# Fitting a minibinder to a CENP-V/GFA domain

A phenylalanine sits in a loop of the target, just after a lysine and a glutamate and just before two glycines. This loop and the neighbouring strands form the site studied here, on a CENP-V/GFA domain-containing protein from Agaricales.

Target sequence: MSEPVTVKHTLDGSCHCGAVKFVAKDVDLTKIGRCNCTLCNMSGRIGVFVKEGDLTLIKSDGAPLPLHIDSASARNDNGFPPELTVYDARGPQHHFCNKCGIHVFNIADIKEFGGINISANLLCFDLKKVGKDVKDVSEPSKMTYMDGRSDTWAQRKGKPWAGGVW

Starting minibinder, 75 residues: MSETQKEVVKLMKELKKELKKEGYYNHYKNIKEQEKIIKKEANKKTYKELYNILNFLEFIMGPSETIKKIKKYLQ

Predicted complex (target, then binder):
Amino acid sequence: MSEPVTVKHTLDGSCHCGAVKFVAKDVDLTKIGRCNCTLCNMSGRIGVFVKEGDLTLIKSDGAPLPLHIDSASARNDNGFPPELTVYDARGPQHHFCNKCGIHVFNIADIKEFGGINISANLLCFDLKKVGKDVKDVSEPSKMTYMDGRSDTWAQRKGKPWAGGVW
Amino acid sequence: MSETQKEVVKLMKELKKELKKEGYYNHYKNIKEQEKIIKKEANKKTYKELYNILNFLEFIMGPSETIKKIKKYLQ
């Protein structure tokens, strides 16, 4: 048995209408998860961890805008697409396209996760471009499940918590 | 500081270097703040909070000898 090899991908992503475009580099597609909170259930999102600086928005003129988060409640808004709108879920900053309604990424300060984290919507990425089938990547047994409904973020499972989907 | 506290802080400095090198800048900043907390007050609560953060870091980074060493001191 050889040692595991971490495979990292550069992924092109967008909302459905294309108004919000982004690139995520160095993504480990095994670091995916779902939360059982009502917002995550209702949005249908599957999260994948992306490091700060590795998520780059693509401005309307085609120029890159790296995403930087300087504090728990603040982010760099310079050059954000006008269609990128934020829903503040009493802390977590859920970003979506206001034209087509698609959730694209979440920025949340979760103490048990070591502060500010970026969770991108896995399903917004062009996984076929990197030779991946979304069904294989997002198979329920491959995800990590969080119990956000109970606010017990230190506990994670390989199967859904009560009230969660999948 | 106790000897355990000193050793945990020493290993946290190593962890910060790993986080910065690997591009985990938000977590680098957080561990920097956790180090200050541990220097001021090393108790069951502060160690538990650090332990939970380290568990998440192992998830996103994969195995880390530095994290394993810290966790042994925290139980």

All structures and binding outcomes below come from computer prediction, and none was measured. Each design makes three replacements in the best binder so far, called the reference, so an outcome belongs to the whole set.

## Helices 2 and 3 along the Phe113 loop

What do N26L, H27F and F56I do? Binder Asn26 touches target Glu52, His27 hydrogen-bonds to target Asn117 and the Phe113 backbone, and Phe56 rests against target Phe113, Asn117 and Arg156.

Prediction: The set is very harmful, leaving no reliable placement for the binder. Phenylalanine cannot make histidine's side-chain hydrogen bonds, which may contribute.

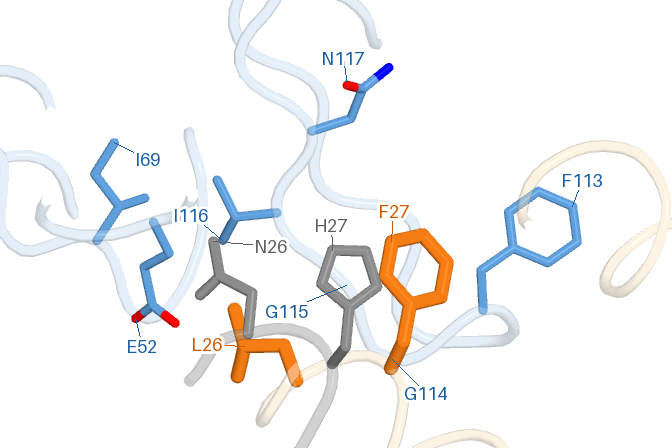
H27F and N26L are shown near target Glu52, Phe113 and Asn117, with old side chains gray, new ones orange and target residues blue. The close-ups each come from a single predicted structure, whose polar contacts are dashed; only those that persist from model to model count as bonds in the text.

How about K29R, I53M and F59Q? Binder Lys29 grazes target Asp70, Ile53 meets target Glu112 and Gly114, and Phe59 lies against target Lys31 and Thr144.

Prediction: This design greatly underperforms in silico. Its position is uncertain, so blaming the lost ring at 59 is only a guess.

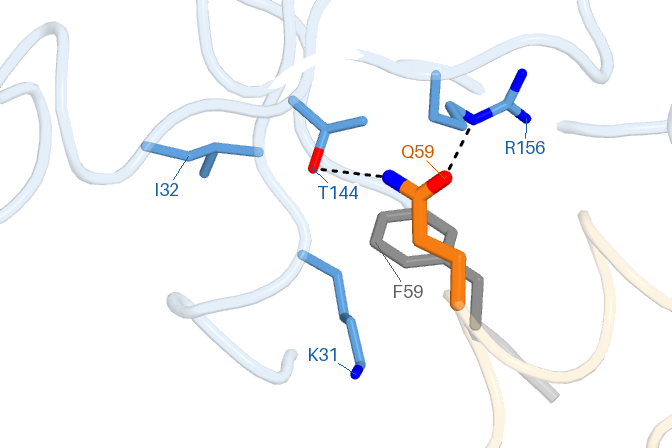
F59Q is shown with target Lys31, Ile32 and Thr144.

What follows from E22A, K29E and I60M? Binder Glu22 and Lys29 skim target Lys51 and Asp70 respectively, while Ile60 leans on target Phe49.

Prediction: The replacements are very harmful, and no dependable arrangement emerges to explain why.

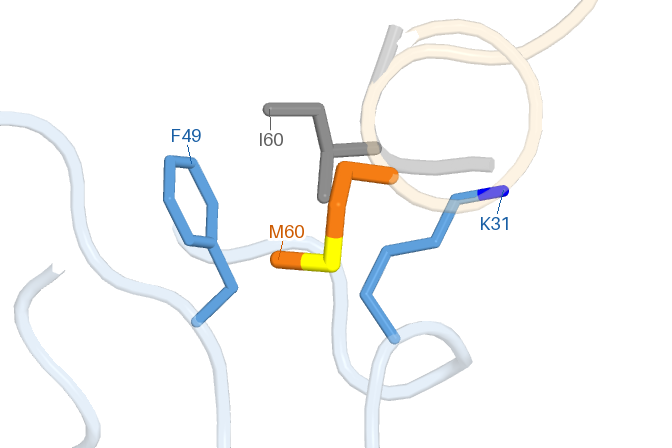
I60M is overlaid on the reference pose beside target Lys31 and Phe49.

How do G23W, N26F and F56Q fare? Binder Gly23 brushes target Lys51 and Glu52, Asn26 meets that same glutamate, and Phe56 contacts target Phe113.

Prediction: The design falls far below the reference, with no clear docking position. Removing the ring at 56 plausibly costs packing.

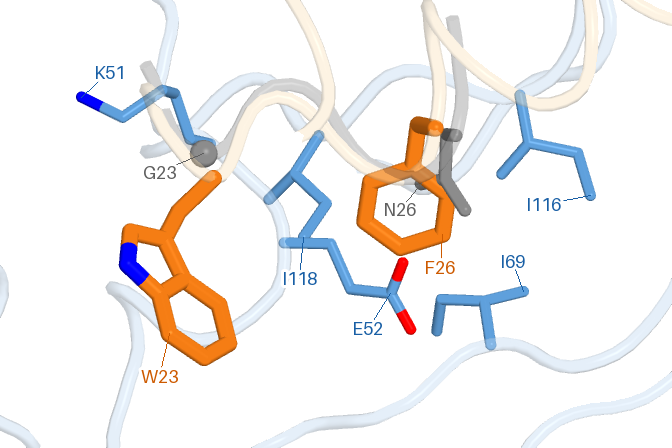
N26F and G23W are overlaid on the reference pose near target Lys51, Glu52 and Ile69.

And N26Y, N55R and F56L? Binder Asn26 adjoins target Glu52, while target Arg156 is touched by Phe56 and, faintly, by Asn55.

Prediction: The harm is large and the placement unresolved. Besides the missing ring, repulsion between binder Arg55 and target Arg156 could be involved.

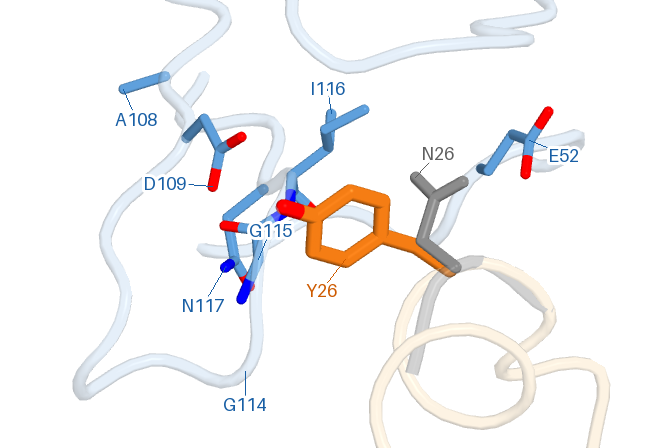
N26Y is overlaid on the reference pose near target Glu52, Gly114 and Ile116.

## Helix 3 beside Thr144 and Arg156

What happens with E49L, N55D and F59W? Binder Glu49 forms a salt bridge with target Lys111, Asn55 just reaches target Arg156, and Phe59 contacts target Lys31 and Thr144.

Prediction: The design outperforms the start in silico and becomes the reference. Leu49 gives up the salt bridge to lie along target Lys111 and Glu112, while Asp55 forms one with Arg156. Trp59 additionally reaches target Ile32 and Met146 and hydrogen-bonds to Thr144. Matched charges and a broader ring bearing an NH group may both help.

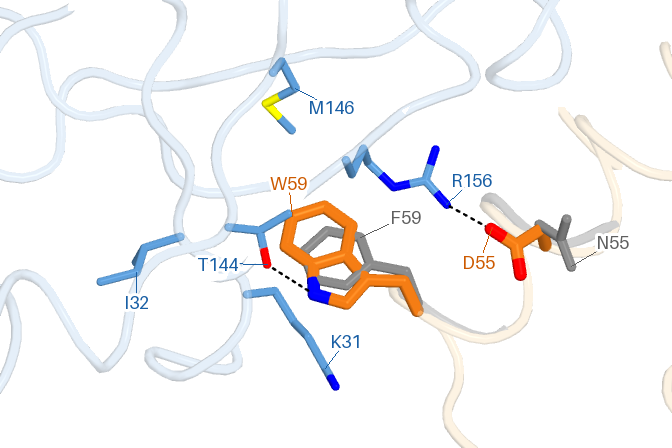
F59W and N55D are shown with target Ile32, Thr144, Met146 and Arg156.

## Around Glu52 and Gly114

Where do E22N, N26Q and H27R lead? Binder Glu22 brushes target Lys51, Asn26 meets target Glu52, and His27, besides hydrogen-bonding, fits against target Phe49 and Gly114.

Prediction: The set is harmful. Gln26 adds backbone hydrogen bonds, and Arg27 pairs with Glu52 while still bonding to Phe113 and Asn117. However, histidine's packing is gone, suggesting that extra polar contacts need not make up for shape.

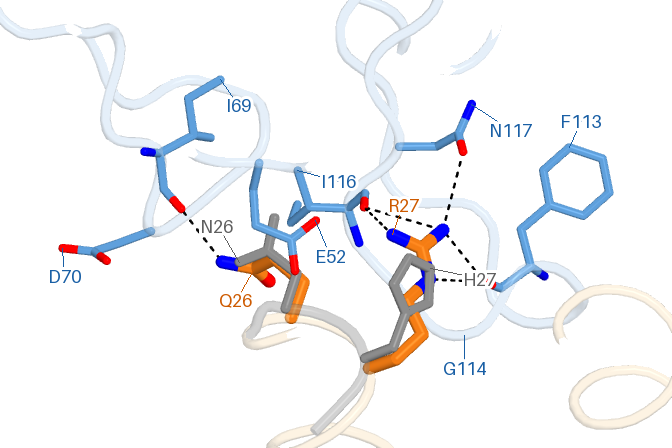
H27R and N26Q are shown with target Glu52, Ile69, Phe113 and Asn117.

What about N30G, I53Q and W59Y? Binder Asn30 and Ile53 both touch target Gly114, and Trp59 spans target Lys31, Ile32, Thr144 and Met146.

Prediction: This design underperforms. Gln53 gains a hydrogen bond to the backbone of target Lys111, but Gly30 scarcely reaches Gly114, and Tyr59 loses Ile32, Met146 and the Thr144 hydrogen bond. Less buried surface is a likely cost.

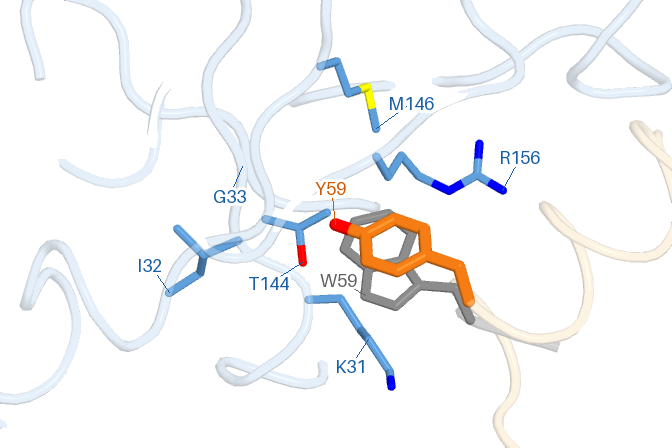
W59Y is shown with target Lys31, Thr144, Met146 and Arg156.

## The surface around Phe113 and Asn117

How do N26F, F56S and W59Q compare with the reference? Binder Asn26 contacts target Glu52, while Phe56 and Trp59 cover target Phe113 and Thr144 respectively.

Prediction: They are very harmful, and the binder finds no convincing seat. Exchanging two rings for smaller polar groups probably removes too much packing.

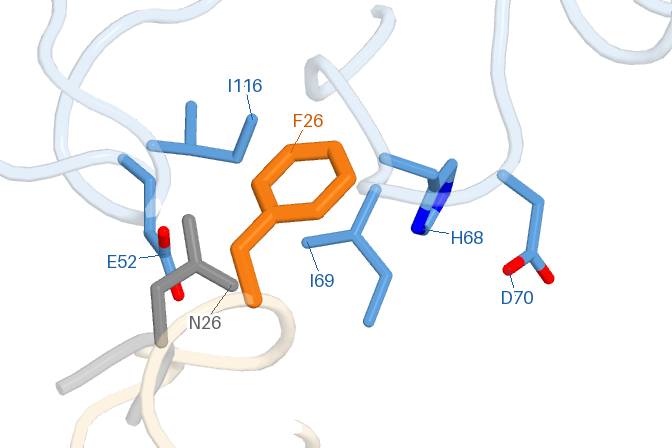
N26F is shown with target Glu52, Ile69 and Ile116.

What comes of Y24L, F56H and P63H? Binder Tyr24 rests on target Phe49 and Lys51, Phe56 meets target Phe113, Asn117 and Arg156, and Pro63 has no lasting partner.

Prediction: The design underperforms by a wide margin. Leu24 keeps tyrosine's neighbours, His63 stays unengaged, and His56 hydrogen-bonds to Asn117 and Arg156. Binder Trp59 shifts from target Met146 toward Phe49, but these contacts hardly explain so large a drop.

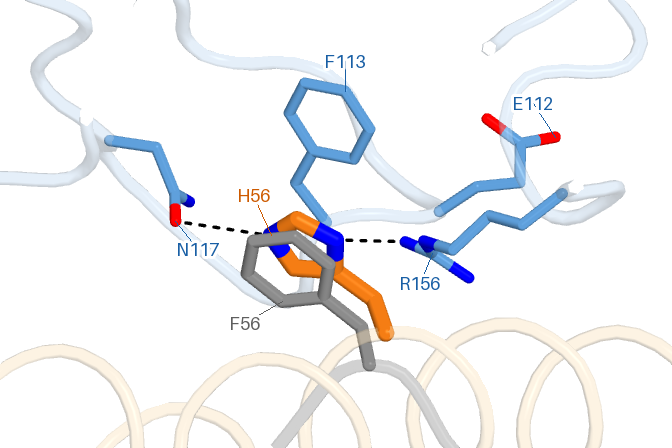
F56H is shown with target Phe113, Asn117 and Arg156.

What would you expect from E22D, D55E and F56Y? Binder Glu22 skims target Lys51, Asp55 pairs with target Arg156, and Phe56 adjoins target Asn117.

Prediction: The combination is harmful. Asp22 remains peripheral and Tyr56 adds a hydrogen bond to Asn117, but Glu55 loses the salt bridge. The longer acid may hold its charge in the wrong place.

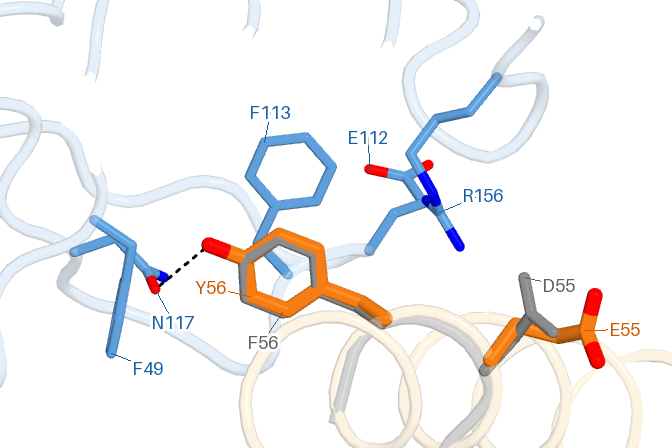
F56Y and D55E are shown with target Phe113, Asn117 and Arg156.

And Y24I, F56Q and P63N? Binder Tyr24 and Phe56 lie against target Phe49 and Phe113 respectively, while Pro63 makes no consistent contact.

Prediction: This design does far worse in silico, with no trustworthy binding geometry. Losing both aromatic side chains is a plausible cause.

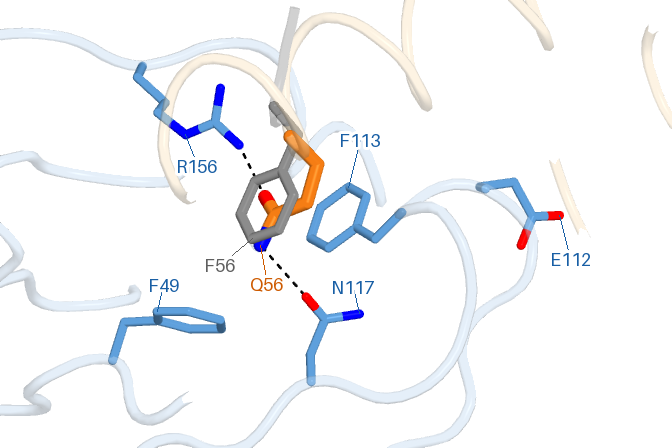
F56Q is shown with target Phe49, Phe113 and Asn117.

What do N26F, N52A and F56W bring? Binder Asn26 touches target Glu52, binder Asn52 meets target Glu112 and Ala154, and Phe56 contacts target Phe113, Asn117 and Arg156.

Prediction: The set is helpful, and all three replacements pass into the reference. Phe26 reaches target Ile69, Ile116 and Ile118, and Ala52 keeps asparagine's partners. Trp56 hydrogen-bonds to Asn117 and the Phe113 backbone and takes over target Met146 from Trp59. Wider hydrophobic coverage may explain the gain. Earlier designs with N26F also removed the ring at 56, which could have masked any benefit.

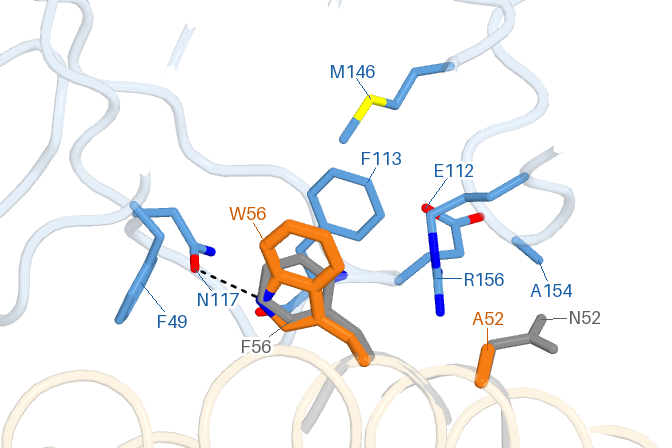
F56W and N52A are shown with target Phe113, Asn117, Met146 and Ala154.

## From Phe49 to Ile116

How do H27F, L49I and A52D play out? Binder His27 hydrogen-bonds to target Phe113 and Asn117, Leu49 lines target Lys111 and Glu112, and Ala52 touches target Glu112 and Ala154.

Prediction: They are very harmful. Phe27 still lies against target Phe49 and Gly114 but makes neither hydrogen bond, and Ile49 loses steady contact. Asp52 leaves Glu112, perhaps repelled by its like charge.

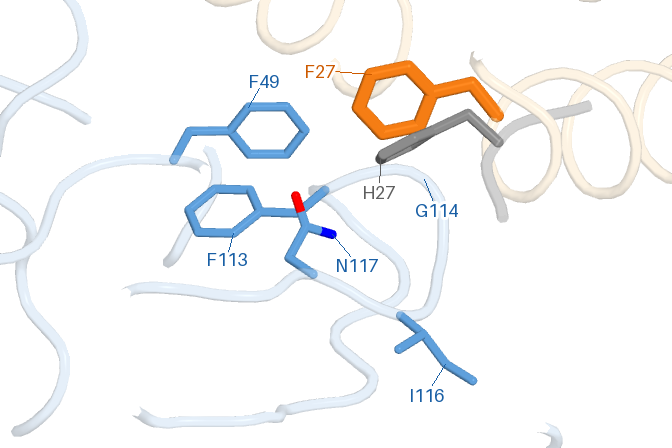
H27F is shown with target Phe49, Phe113, Gly114 and Asn117.

What of Y24W, Y25P and F26Y? Binder Tyr24 contacts target Phe49 and Lys51, Tyr25 grazes target Glu52, and Phe26 covers target Ile69, Ile116 and Ile118.

Prediction: The design greatly underperforms. Pro25 meets Glu52, but Trp24 loses Phe49, Tyr26 loses Ile118, and the unchanged binder His27 parts from target Phe49 and Asn117. Bulkier rings or proline's rigid backbone may displace helix 2.

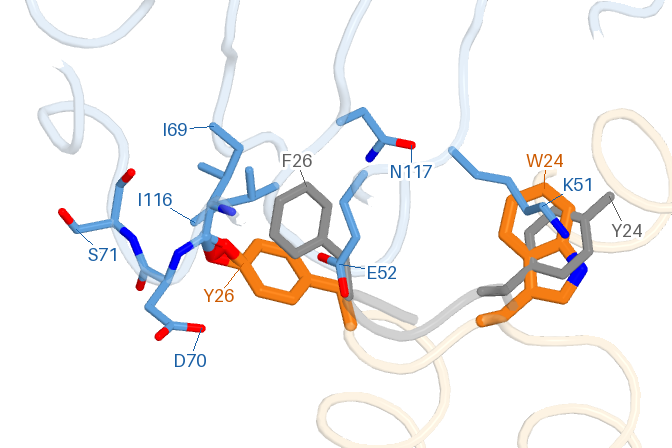
F26Y and Y24W are shown with target Lys51, Glu52, Ile69 and Ile116.

What results from H27N, N30R and I53T? All three original binder residues touch target Gly114, and His27 also engages target Phe49, Phe113 and Asn117.

Prediction: The harm is large, although Arg30 forms a salt bridge with target Asp109 and Thr53 bonds to the backbone of target Glu112. Asn27 bonds to the loop but misses Phe49 and Asn117, and binder Trp56 loses its hydrogen bonds. The network around Asn117 seems to matter more than the additions.

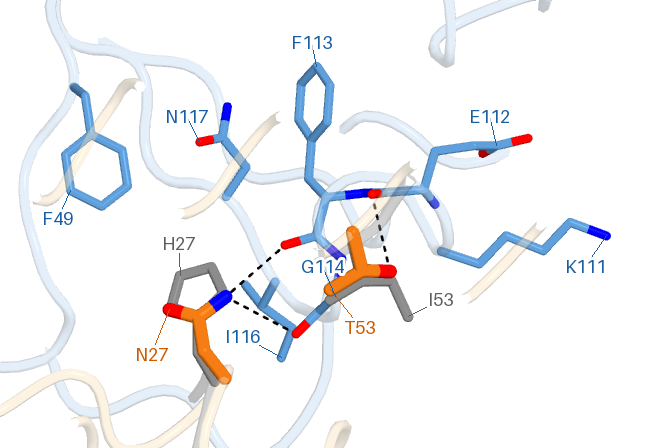
H27N and I53T are shown with target Glu112, Phe113, Gly114 and Asn117.

How about Y24M, Y25L and I60P? Binder Tyr24 and Ile60 share target Phe49, while Tyr25 lightly meets target Glu52.

Prediction: This design lands far below the reference and cannot be placed with certainty. Proline may disrupt helix 3 just as Phe49 loses an aromatic neighbour.

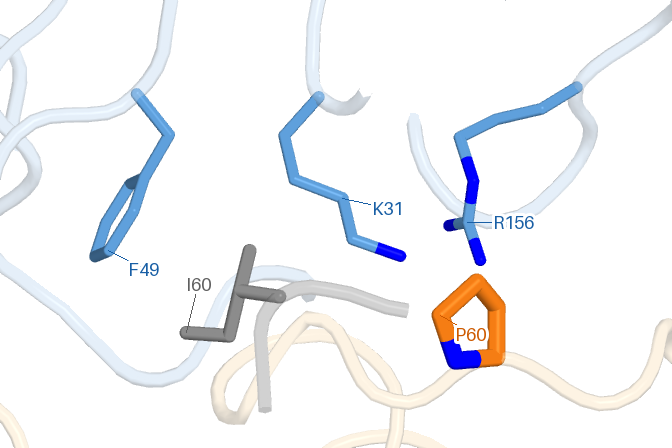
I60P is overlaid on the reference pose near target Lys31, Phe49 and Arg156.

What changes with G23Q, F26N and I53H? Binder Gly23 brushes target Lys51 and Glu52, Phe26 covers the target's isoleucine patch, and Ile53 meets target Glu112 and Gly114.

Prediction: The design underperforms in silico. Gln23 stays marginal and His53 reaches target Phe113, but Asn26 gives up the isoleucine packing, and binder His27 loses much of its contact. Both losses probably contribute.

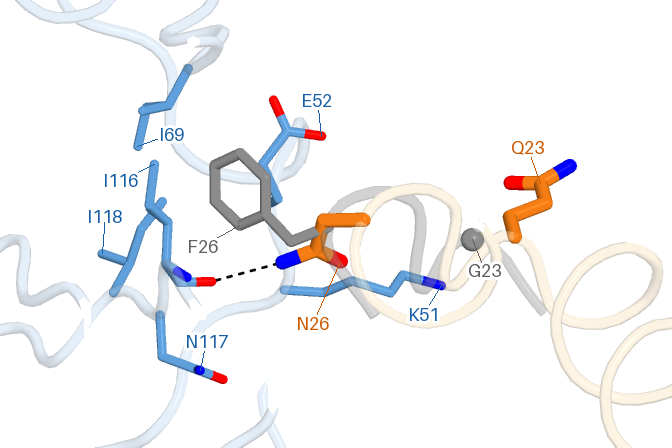
F26N and G23Q are shown with target Glu52, Ile69, Ile116 and Ile118.

## The whole interface

The best design combines E49L, N55D and F59W with N26F, N52A and F56W. It far outperforms the start in silico, with a confidently modelled interface.

Final sequence: MSETQKEVVKLMKELKKELKKEGYYFHYKNIKEQEKIIKKEANKKTYKLLYAILDWLEWIMGPSETIKKIKKYLQ

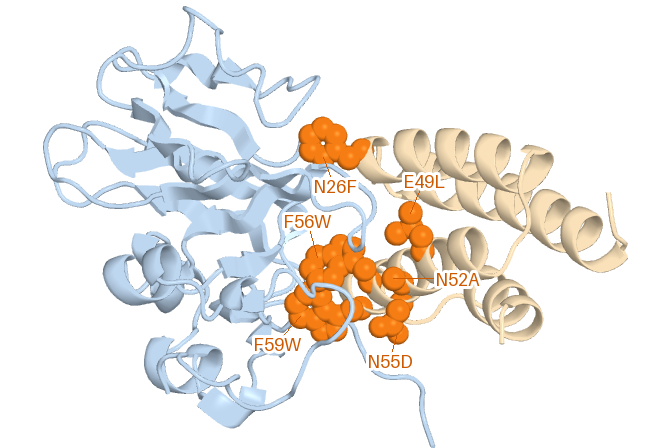
The final complex shows the target in pale blue and the binder in pale orange, with side chains that differ from the start as orange spheres.

Although no replacement was tested alone, the predictions favor an aromatic core on the binder: Phe26 over the target's isoleucines, Trp56 against target Phe113 and Asn117, and Trp59 beside target Ile32 and Thr144. They also favor keeping His27, which combines a compact ring with hydrogen bonding, and Tyr24 and Ile60 against target Phe49. Around this core, they prefer a short acid at binder position 55 for target Arg156, and nonpolar side chains at 49, 52 and 53 along the target's loop.

The predictions disfavor designs with small or non-aromatic side chains at 56, glutamine at 59, a replaced His27, or prolines in the contacting helices. They also disfavor buying new hydrogen bonds or salt bridges at the expense of core packing.